The starting design was an antibody Fv that sat with both variable domains against a bacterial SnoaL-like protein. The structures and all effects on binding described here came from prediction, not from laboratory tests.

Target: MLTEHKAKEFAEHWIQAWNNHDIESIVSHYAGDVEYFSPFLTRLANNPHGTLRGKWALKEYLAKGLAAYPDLNFVLKNVLFGVRSIVIQYQSVNNLNASEVFEFDENGLVSRVQCHYDKW

Starting design: VH: EVQLVESGGGVVQPGGSLRLSCAASGFTGIAHYLSWIRQAPGKGLEWVSGIVVIGDLTYYRDSVKGRFTISRDNSRKTLYLQMNSLRAEDTAVYYCARIDRNNENFTIEFYWGQGTTVTVSS VL: DIVMTQTPLSLPVTPGEPASISCRSNQDLPEIAGDNFVEWYLQKPGQSPRLLIYKASNRASGVPDRFSGSGAGTDFTLRISRVEAEDVGVYYCMQRSVTSSTFGQGTKVDIK

Computed backbone of the complex, before any changes:
């Protein structure tokens, strides 16, 4: 069962993995068959649908993001709790406000992500 | 003091091969992108190949695909360019370039080596 | 394929006067998180290129404030507010993509 404490712990580890630029640690949060939705897929990965599937494809995409922003440093703002899901609200690159909705599978890995930004 | 030092250039006949090396020393930042840029005599700069370090993703300009291979050896802190099936138009000074993240202030740092000369002539 | 076209290709200057170099892309460059991934370099005679501007408008460390960059979409400009004798060399714009990069042809800046 996802508790408030575990949800906050997950969010802190996720932010730390990004700020360490540790691609293996970042992708370790995701299920092998993860579904990933982001408007940045259209611009950074030439993916007009804004969606991808699979941890390997996600890893490649996220590595491109880290290469584009070597100065990336996320600031955690808030964690919201849902049914087998959380929202992580954070300050992204270029002071963007970002919200990502994470849905978890039975093993506690992220099975689906919906990324939102106030600009892009 | 940070340094990027290229080596391995020389004179070679068309169809020949060379392996360029770029040794990195003195860096405290984390490399994110490594690349080769060339400049033919009296001409402008031309990007040849790059590697996204974090994902080991390699990319090439179309005119060198299948002939050139970019690689790195993390233990030796060295970037390589294996150049096969060389042509006269590959004659150039080859520069190594590097983009780092500074771990103290999270700024982006750009570095270039001094270049090594490749001449392809009969 | 992205092509970056610089104008002018040769720019004679008088010290103390402003100068400007244009760089145009043949297609809209993607704006990612509000950034335009265009760089400007100076190559002085006999030297390796030196970064002046990154992400279209950010001065690199140690670059004098007389250098500035601007632009979006297809049109990018490097400006030198007051040219100095040490500014002689060839200036290049470059679009940076994760998968490839493309330089302009260069602009040779010389003292009249």
């Amino acid at each position: 069962m996802l508790t408030e404490h575990k949800a906050k712990e997950f969010a802190e580890h996720w932010i730390q993995a990004w700020n360490n630029h540790d691609i293996e640690s970042i992708v370790s949060h995701y299920a092998g068959d993860v579904e990933y939705f982001s408007p940045f897929l259209t611009r950074l990965a030439n993916n007009p649908h804004g969606t991808l599937r699979g941890k390997w494809a996600l890893k490649e995409y996220l590595a491109k993001g880290l290469a584009a922003y070597p100065d990336l440093n996320f600031v955690l703002k808030n964690v919201l709790f849902g049914v087998r899901s959380i929202v992580i609200q954070y300050q992204s690159v270029n002071n963007l406000n970002a919200s990502e909705v994470f849905e978890f599978d039975e093993n506690g890995l992220v099975s689906r992500v919906q990324c939102h930004y106030d600009k892009w | 003091e940070v340094q990027l030092v290229e080596s391995g250039g020389g004179v070679v006949q068309p169809g020949g091969s060379l392996r360029l090396s770029c040794a990195a020393s003195g860096f405290t930042g984390i490399a994110h992108y490594l690349s080769w840029i060339r400049q033919a005599p009296g001409k402008g700069l031309e990007w040849v190949s790059g590697i996204v370090v974090i994902g080991d993703l390699t990319y090439y300009r179309d005119s060198v695909k299948g002939r050139f291979t970019i690689s790195r050896d993390n233990s030796r802190k060295t970037l390589y360019l294996q150049m096969n099936s060389l042509r006269a138009e590959d004659t150039a000074v080859y520069y190594c370039a590097r983009i780092d993240r500074n771990n103290e202030n999270f700024t982006i740092e750009f570095y270039w080596g001094q270049g090594t000369t490749v001449t392809v002539s009969s | 394929d992205i092509v970056m076209t610089q104008t002018p290709l040769s720019l004679p200057v008088t010290p103390g006067e402003p100068a400007s170099i244009s760089c145009r892309s043949n297609q809209d460059l993607p704006e990612i998180a509000g950034d335009n991934f265009v760089e400007w370099y100076l190559q002085k005679p006999g030297q390796s290129p030196r970064l002046l501007i990154y992400k279209a408008s950010n001065r690199a460390s140690g670059v004098p404030d007389r250098f500035s960059g601007s632009g979006a979409g297809t049109d990018f400009t490097l400006r030198i507010s007051r040219v100095e004798a040490e500014d002689v060399g060839v200036y290049y714009c470059m679009q940076r993509s994760v998968t490839s990069s493309t330089f302009g042809q260069g602009t040779k800046v010389d003292i009249k």

Residues are numbered sequentially along each chain, not by an antibody scheme. The Fv straddled the end of a target helix and the following loop, Tyr69 to Asn73. Heavy Val52 and Ile54 lay against the helix, while heavy His32, Arg101 and Ile108 surrounded target Pro70. From the other side, light CDR1 wrapped around target Tyr69 and reached Phe40, Arg43, Leu44 and Asn94. Light Lys55 formed a salt bridge with target Asp71.

The first mutant combined heavy Ile54→Gly with light Pro30→Leu and came out ahead of the starting design in the prediction. Glycine gave up the isoleucine's packing on target Ile23 and Leu66, while leucine packed against target Arg43, which proline had only grazed. Heavy Val52 also reached target Ala63, heavy Ile99 met Pro70, and heavy Arg101 hydrogen-bonded to His21. Losing bulk may have let the heavy chain settle closer, though either replacement could have been responsible. Both were kept in the parent sequence, the best design so far.

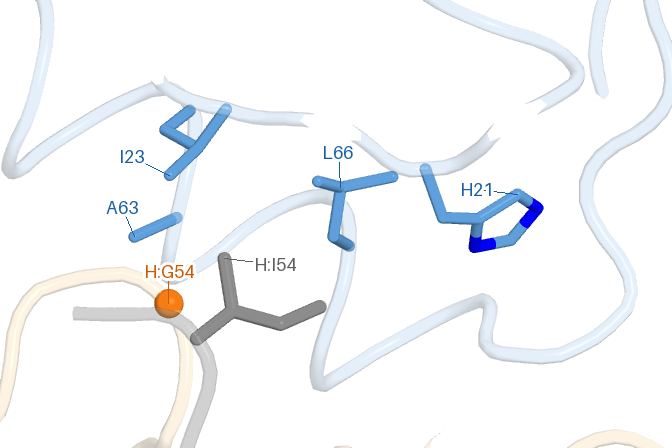
Heavy Ile54→Gly near target His21, Ile23, Ala63 and Leu66, with the old side chain gray, the new orange and target residues blue. These views use one predicted model apiece and draw its polar contacts as dashes; the text goes by what most predictions agree on, which may be fewer bonds.

Heavy Gly55→Arg with light Asp35→Leu scored far below the parent sequence. The mutant could not be placed reliably on the target, so its contacts were unknown. The glycine had sat just off target Lys59 and Ala63, where a long cation might meet crowding and like charge. The aspartate had hydrogen-bonded to target Tyr69, which a leucine side chain cannot do.

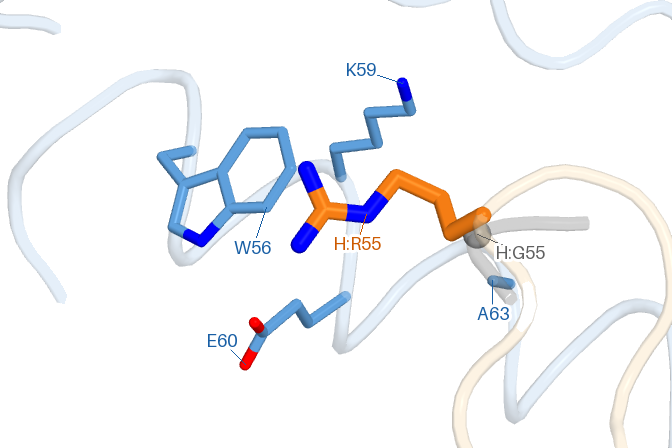
Heavy Gly55→Arg, laid onto the earlier pose, beside target Trp56, Lys59, Glu60 and Ala63.

Heavy Val52→Ile with heavy Phe106→Arg was expected to be a stronger binder than the parent sequence. Isoleucine, one carbon longer, kept the contacts with target Ala63 and Ala67 and added Lys64. Phenylalanine had merely brushed target Asp71 and Asn73, whereas arginine packed against Asn73 and hydrogen-bonded to it. A larger aliphatic group on the helix and a donor beside the polar loop both made chemical sense, and the pair was carried forward.

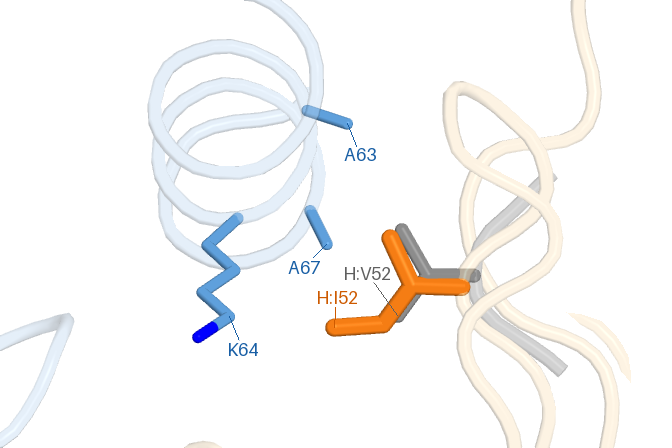
Heavy Val52→Ile with target Ala63, Lys64 and Ala67.

Pairing heavy Gly55→Arg with light Gly34→Leu left the mutant far behind in the prediction. Again no dependable pose emerged. Light Gly34 had lain at the edge of contact with target Asn94 and Lys119, and a side chain there might have strained the loop. The shared arginine was a suspect in both unplaced mutants, but it was never tried alone.

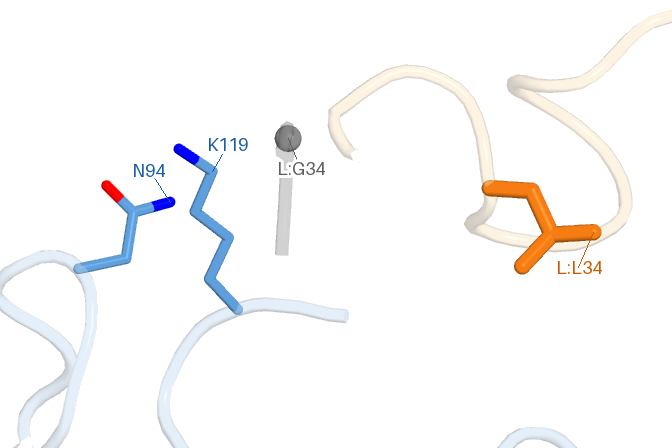
Light Gly34→Leu, laid onto the earlier pose, near target Asn94 and Lys119.

The mutant carrying heavy His32→Gln and light Gly34→Leu also scored far below the parent sequence. Glutamine preserved the histidine's hydrogen bond to target His21 but lost its packing on Leu66 and Pro70. The leucine found target Phe40 and a backbone hydrogen bond to Tyr69, yet light residues 30 to 32 lost contacts with target Arg43 and Leu44. It seemed that light CDR1 had accommodated the new side chain at its neighbors' expense.

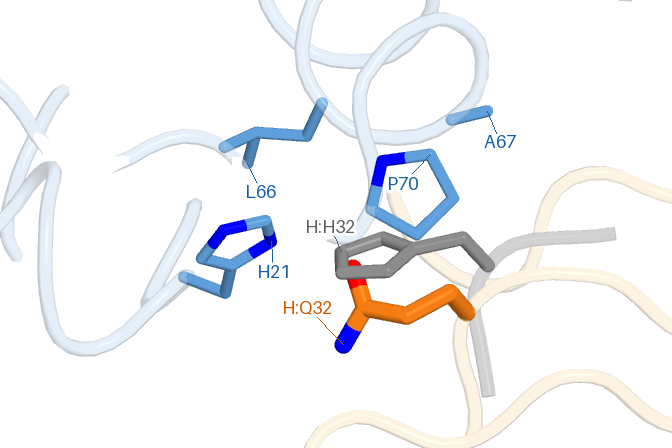
Heavy His32→Gln among target His21, Leu66, Ala67 and Pro70.

With heavy His32→Met and heavy Leu57→Tyr, the prediction was about level with the parent sequence. Methionine lost the hydrogen bond to target His21 but still packed on His21, Leu66 and Pro70. Tyrosine traded leucine's contact with target Lys64 for Lys59 and Ala63, stayed on Glu60 and hydrogen-bonded to its backbone. Elsewhere, the salt bridge from light Lys55 to target Asp71 disappeared. Gains and losses apparently balanced, and neither replacement was kept.

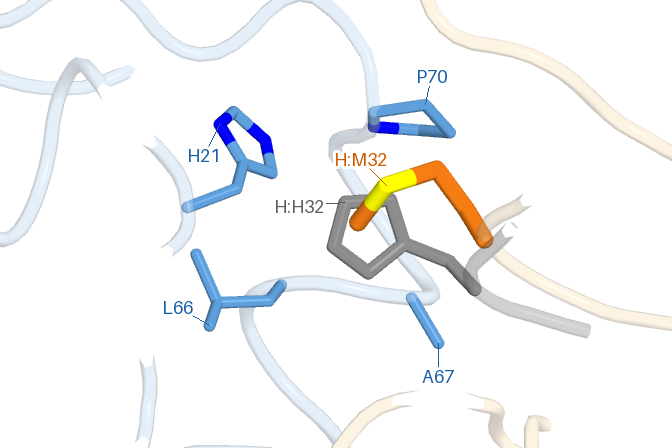
Heavy His32→Met among target His21, Leu66, Ala67 and Pro70.

A weaker binder was expected from heavy Arg101→Gln with light Ile32→Leu. Arginine had hydrogen-bonded to target His21 and the backbone of Asn19 and Leu72. Glutamine, shorter and with fewer donors, retained only the packing on His21 and Pro70. Leucine stayed on target Leu44 and Tyr69 but exchanged Phe40 for Arg43, and the Asp71 salt bridge was lost. The missing polar links seemed the likelier cost.

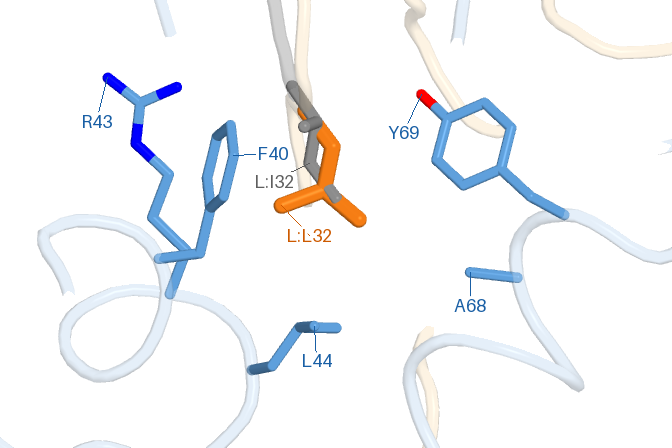
Light Ile32→Leu with target Phe40, Arg43, Leu44, Ala68 and Tyr69.

Heavy Tyr59→Ile with light Glu31→His came out far behind in the prediction. The local changes did little to explain this: tyrosine had only skimmed target Lys64, isoleucine made no lasting contact, and histidine kept the backbone hydrogen bond to target Arg43. However, heavy His32, Ile52 and Ile99 lost their packing on target Leu66, Lys64 and Pro70, respectively, suggesting that the heavy chain was less well seated.

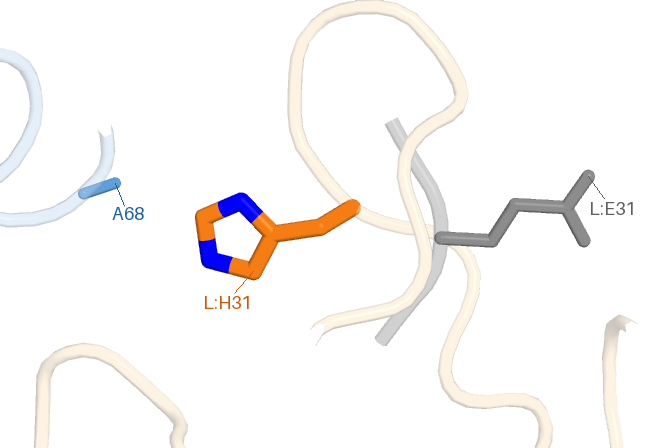
Light Glu31→His, shown with target Ala68.

Heavy His32→Phe and light Gly34→His together scored far below the parent sequence. Phenylalanine stayed against target His21 and Pro70, but it could not make the hydrogen bond and no longer packed on Leu66. The new light histidine packed on target Lys119, which glycine had hardly reached, while heavy Arg106 lost its hydrogen bond to Asn73. Added contact at the rim apparently did not make up for losses nearer the center.

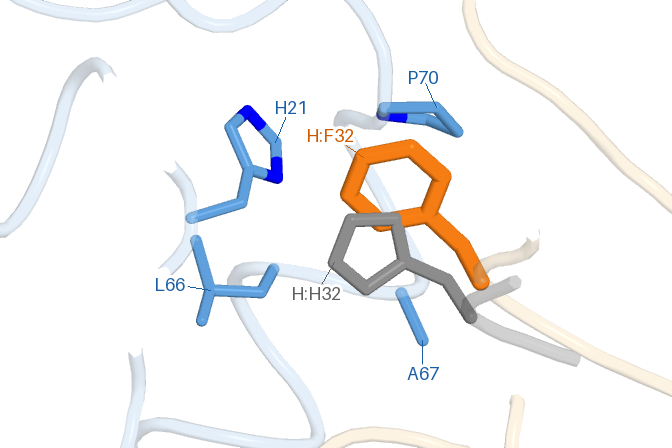
Heavy His32→Phe among target His21, Leu66, Ala67 and Pro70.

The mutant with heavy Leu57→Ser and heavy Arg101→Ser was expected to be a much weaker binder. Ser57 hydrogen-bonded to target Glu60 but gave up leucine's packing on Glu60 and Lys64. Ser101 touched only target Pro70, and all of the arginine's hydrogen bonds were gone. Like glutamine, serine was presumably too short to bridge the target's His21 region and its Pro70 loop.

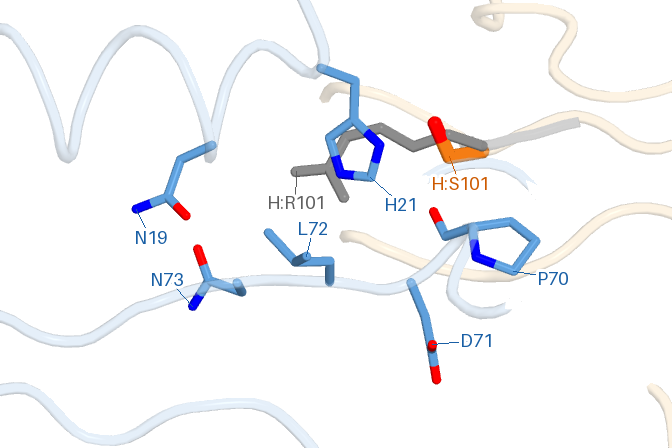
Heavy Arg101→Ser with target Asn19, His21, Pro70, Asp71, Leu72 and Asn73.

Heavy Asp100→Ser with light Phe37→Leu fell far behind the parent sequence in the prediction. Heavy position 100 remained marginal to target Pro70, while leucine kept the phenylalanine's contact with target Ala68 but lost Tyr69. The pose shifted, and the heavy chain lost packing on target Lys64, Leu66 and Pro70. The aromatic ring may have helped fix the Fv's orientation, although the aspartate could also have supported heavy CDR3.

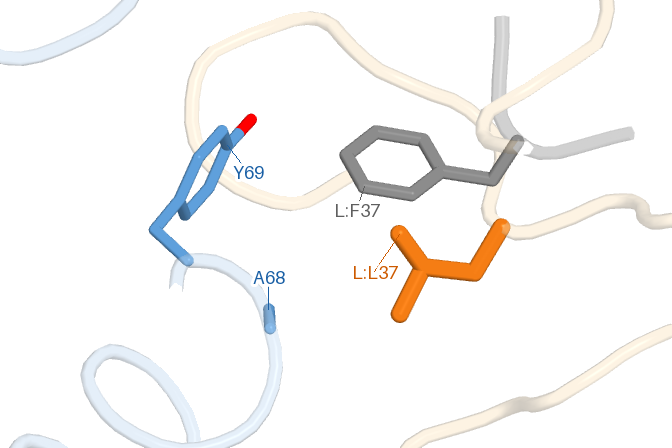
Light Phe37→Leu beside target Ala68 and Tyr69.

Combining heavy Arg106→His with light Ala33→Phe gave a mutant that scored far below the parent sequence. Histidine packed on target Asn73 without hydrogen-bonding to it. Phenylalanine kept alanine's contact with target Leu96 and added Phe40, Tyr69, Val93 and Tyr117, but the backbone hydrogen bond to Asn94 went. Heavy Arg101 lost two bonds to the target backbone, and heavy His32 left Leu66. Fitting the ring in may have levered the heavy chain out of position.

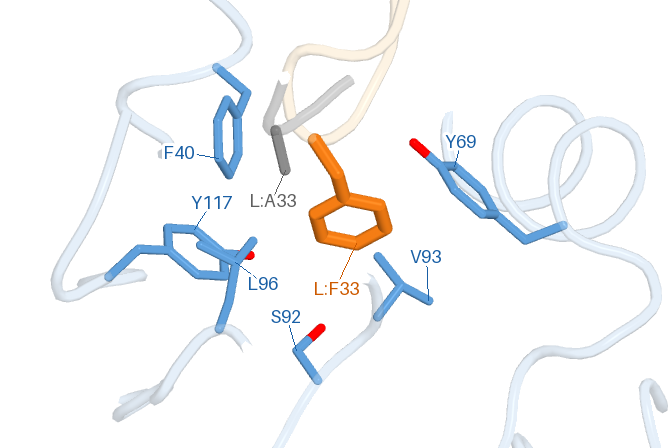
Light Ala33→Phe, with the old binder laid onto the new pose, among target Phe40, Tyr69, Ser92, Val93, Leu96 and Tyr117.

Heavy Leu34→Met with light Lys55→Arg came out ahead in the prediction. Neither residue at heavy position 34 made steady contact with the target. Arginine kept lysine's packing on target Tyr69 and its salt bridge with Asp71, but not its hydrogen bond to the Ala68 backbone. Heavy Arg106 also lost its bond to target Asn73. The contacts thus did not explain the gain, which might have reflected internal packing or better salt-bridge geometry. Both replacements entered the parent sequence.

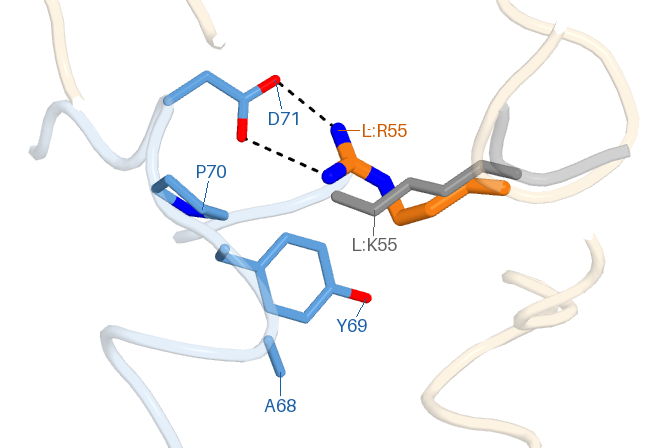
Light Lys55→Arg with target Ala68, Tyr69, Pro70 and Asp71.

Against this updated parent sequence, heavy Ile99→Leu with light Leu30→Tyr was expected to be a much weaker binder. Leucine packed on target Pro70 as isoleucine had, and tyrosine added target Leu44 to the existing Arg43 contact. The only evident loss was a hydrogen bond from heavy Arg101 to the target Asp71 backbone, which seemed too little to account for the drop.

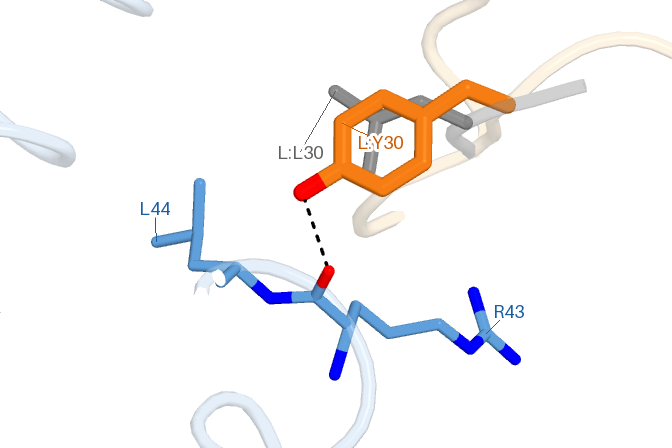
Light Leu30→Tyr beside target Arg43 and Leu44.

Heavy Thr107→Tyr with light Phe37→Gln scored far below the parent sequence. Threonine had lightly touched target Pro70 and Asp71, and tyrosine made no persistent contact. Glutamine replaced the ring's packing on target Ala68 and Tyr69 with a hydrogen bond to the Ala68 backbone, while heavy Arg101 slipped off Pro70 and Asp71. Both substitutes for light Phe37 had now lost Tyr69, suggesting that the aromatic contact mattered.

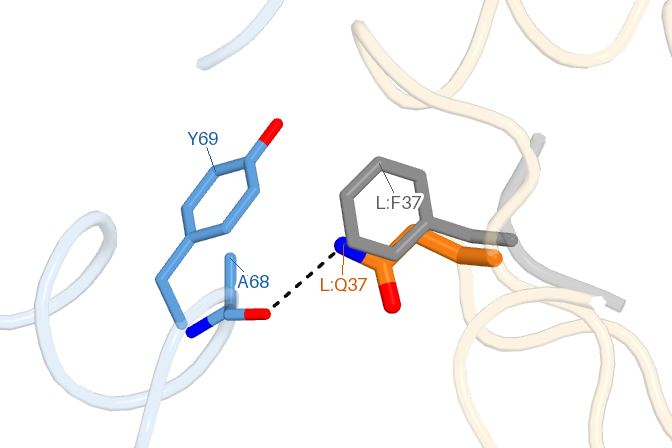
Light Phe37→Gln beside target Ala68 and Tyr69.

Heavy His32→Asp with light Glu31→Asp came out far behind in the prediction. The heavy aspartate only grazed target His21, Leu66, Ala67 and Pro70, and the light one lost the backbone hydrogen bond to target Arg43. Heavy Arg101 also lost its bonds to target Asn19 and His21, though it found the Asn20 backbone. A short carboxylate probably suited the largely nonpolar surface around Leu66 and Pro70 poorly.

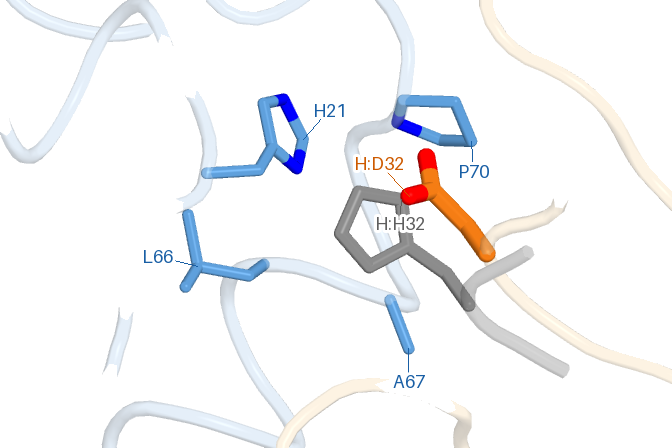
Heavy His32→Asp among target His21, Leu66, Ala67 and Pro70.

The best design overall carried heavy Leu34→Met, Val52→Ile, Ile54→Gly and Phe106→Arg, with light Pro30→Leu and Lys55→Arg. It had a confidently modelled interface and was expected to be a much stronger binder than the starting design.

Final design: VH: EVQLVESGGGVVQPGGSLRLSCAASGFTGIAHYMSWIRQAPGKGLEWVSGIIVGGDLTYYRDSVKGRFTISRDNSRKTLYLQMNSLRAEDTAVYYCARIDRNNENRTIEFYWGQGTTVTVSS VL: DIVMTQTPLSLPVTPGEPASISCRSNQDLLEIAGDNFVEWYLQKPGQSPRLLIYRASNRASGVPDRFSGSGAGTDFTLRISRVEAEDVGVYYCMQRSVTSSTFGQGTKVDIK

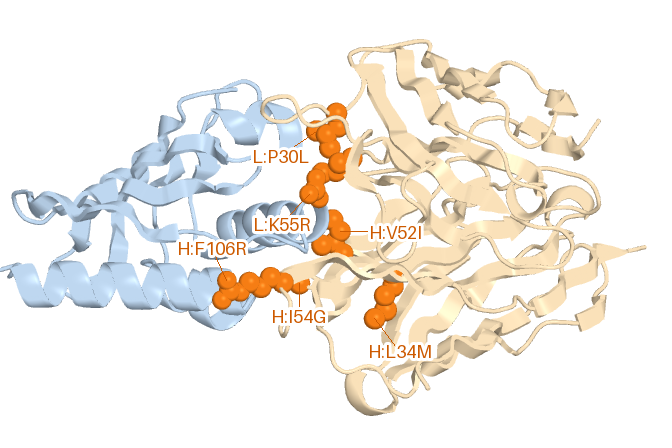
The final complex, with the target pale blue, the binder pale orange and side chains that differ from the start as orange spheres.

Because replacements always came in pairs, the preferences at single positions remained inferences. The predictions favored a binder that enclosed target Tyr69, Pro70 and Asp71 from both sides. On the heavy chain, that meant aliphatic Ile52 and Leu57 along the helix, Ile99 and Ile108 on Pro70, and a long hydrogen-bond donor, Arg101, reaching His21 and nearby backbone. Heavy Arg106 lay against Asn73. Heavy position 32 was best filled by a residue spanning target His21, Leu66 and Pro70, as histidine and methionine did.

On the light chain, the predictions favored Leu30 against target Arg43, with Ile32, the hydrogen-bonding Asp35 and the aromatic Phe37 around Tyr69, and a cation at position 55 facing Asp71. They disfavored mutants that enlarged heavy Gly55, light Ala33 or light Gly34, shortened heavy Arg101, or replaced light Glu31 or Phe37. Extra contacts at the rim were generally a poor trade for the hold on target Leu66, Tyr69 and Pro70.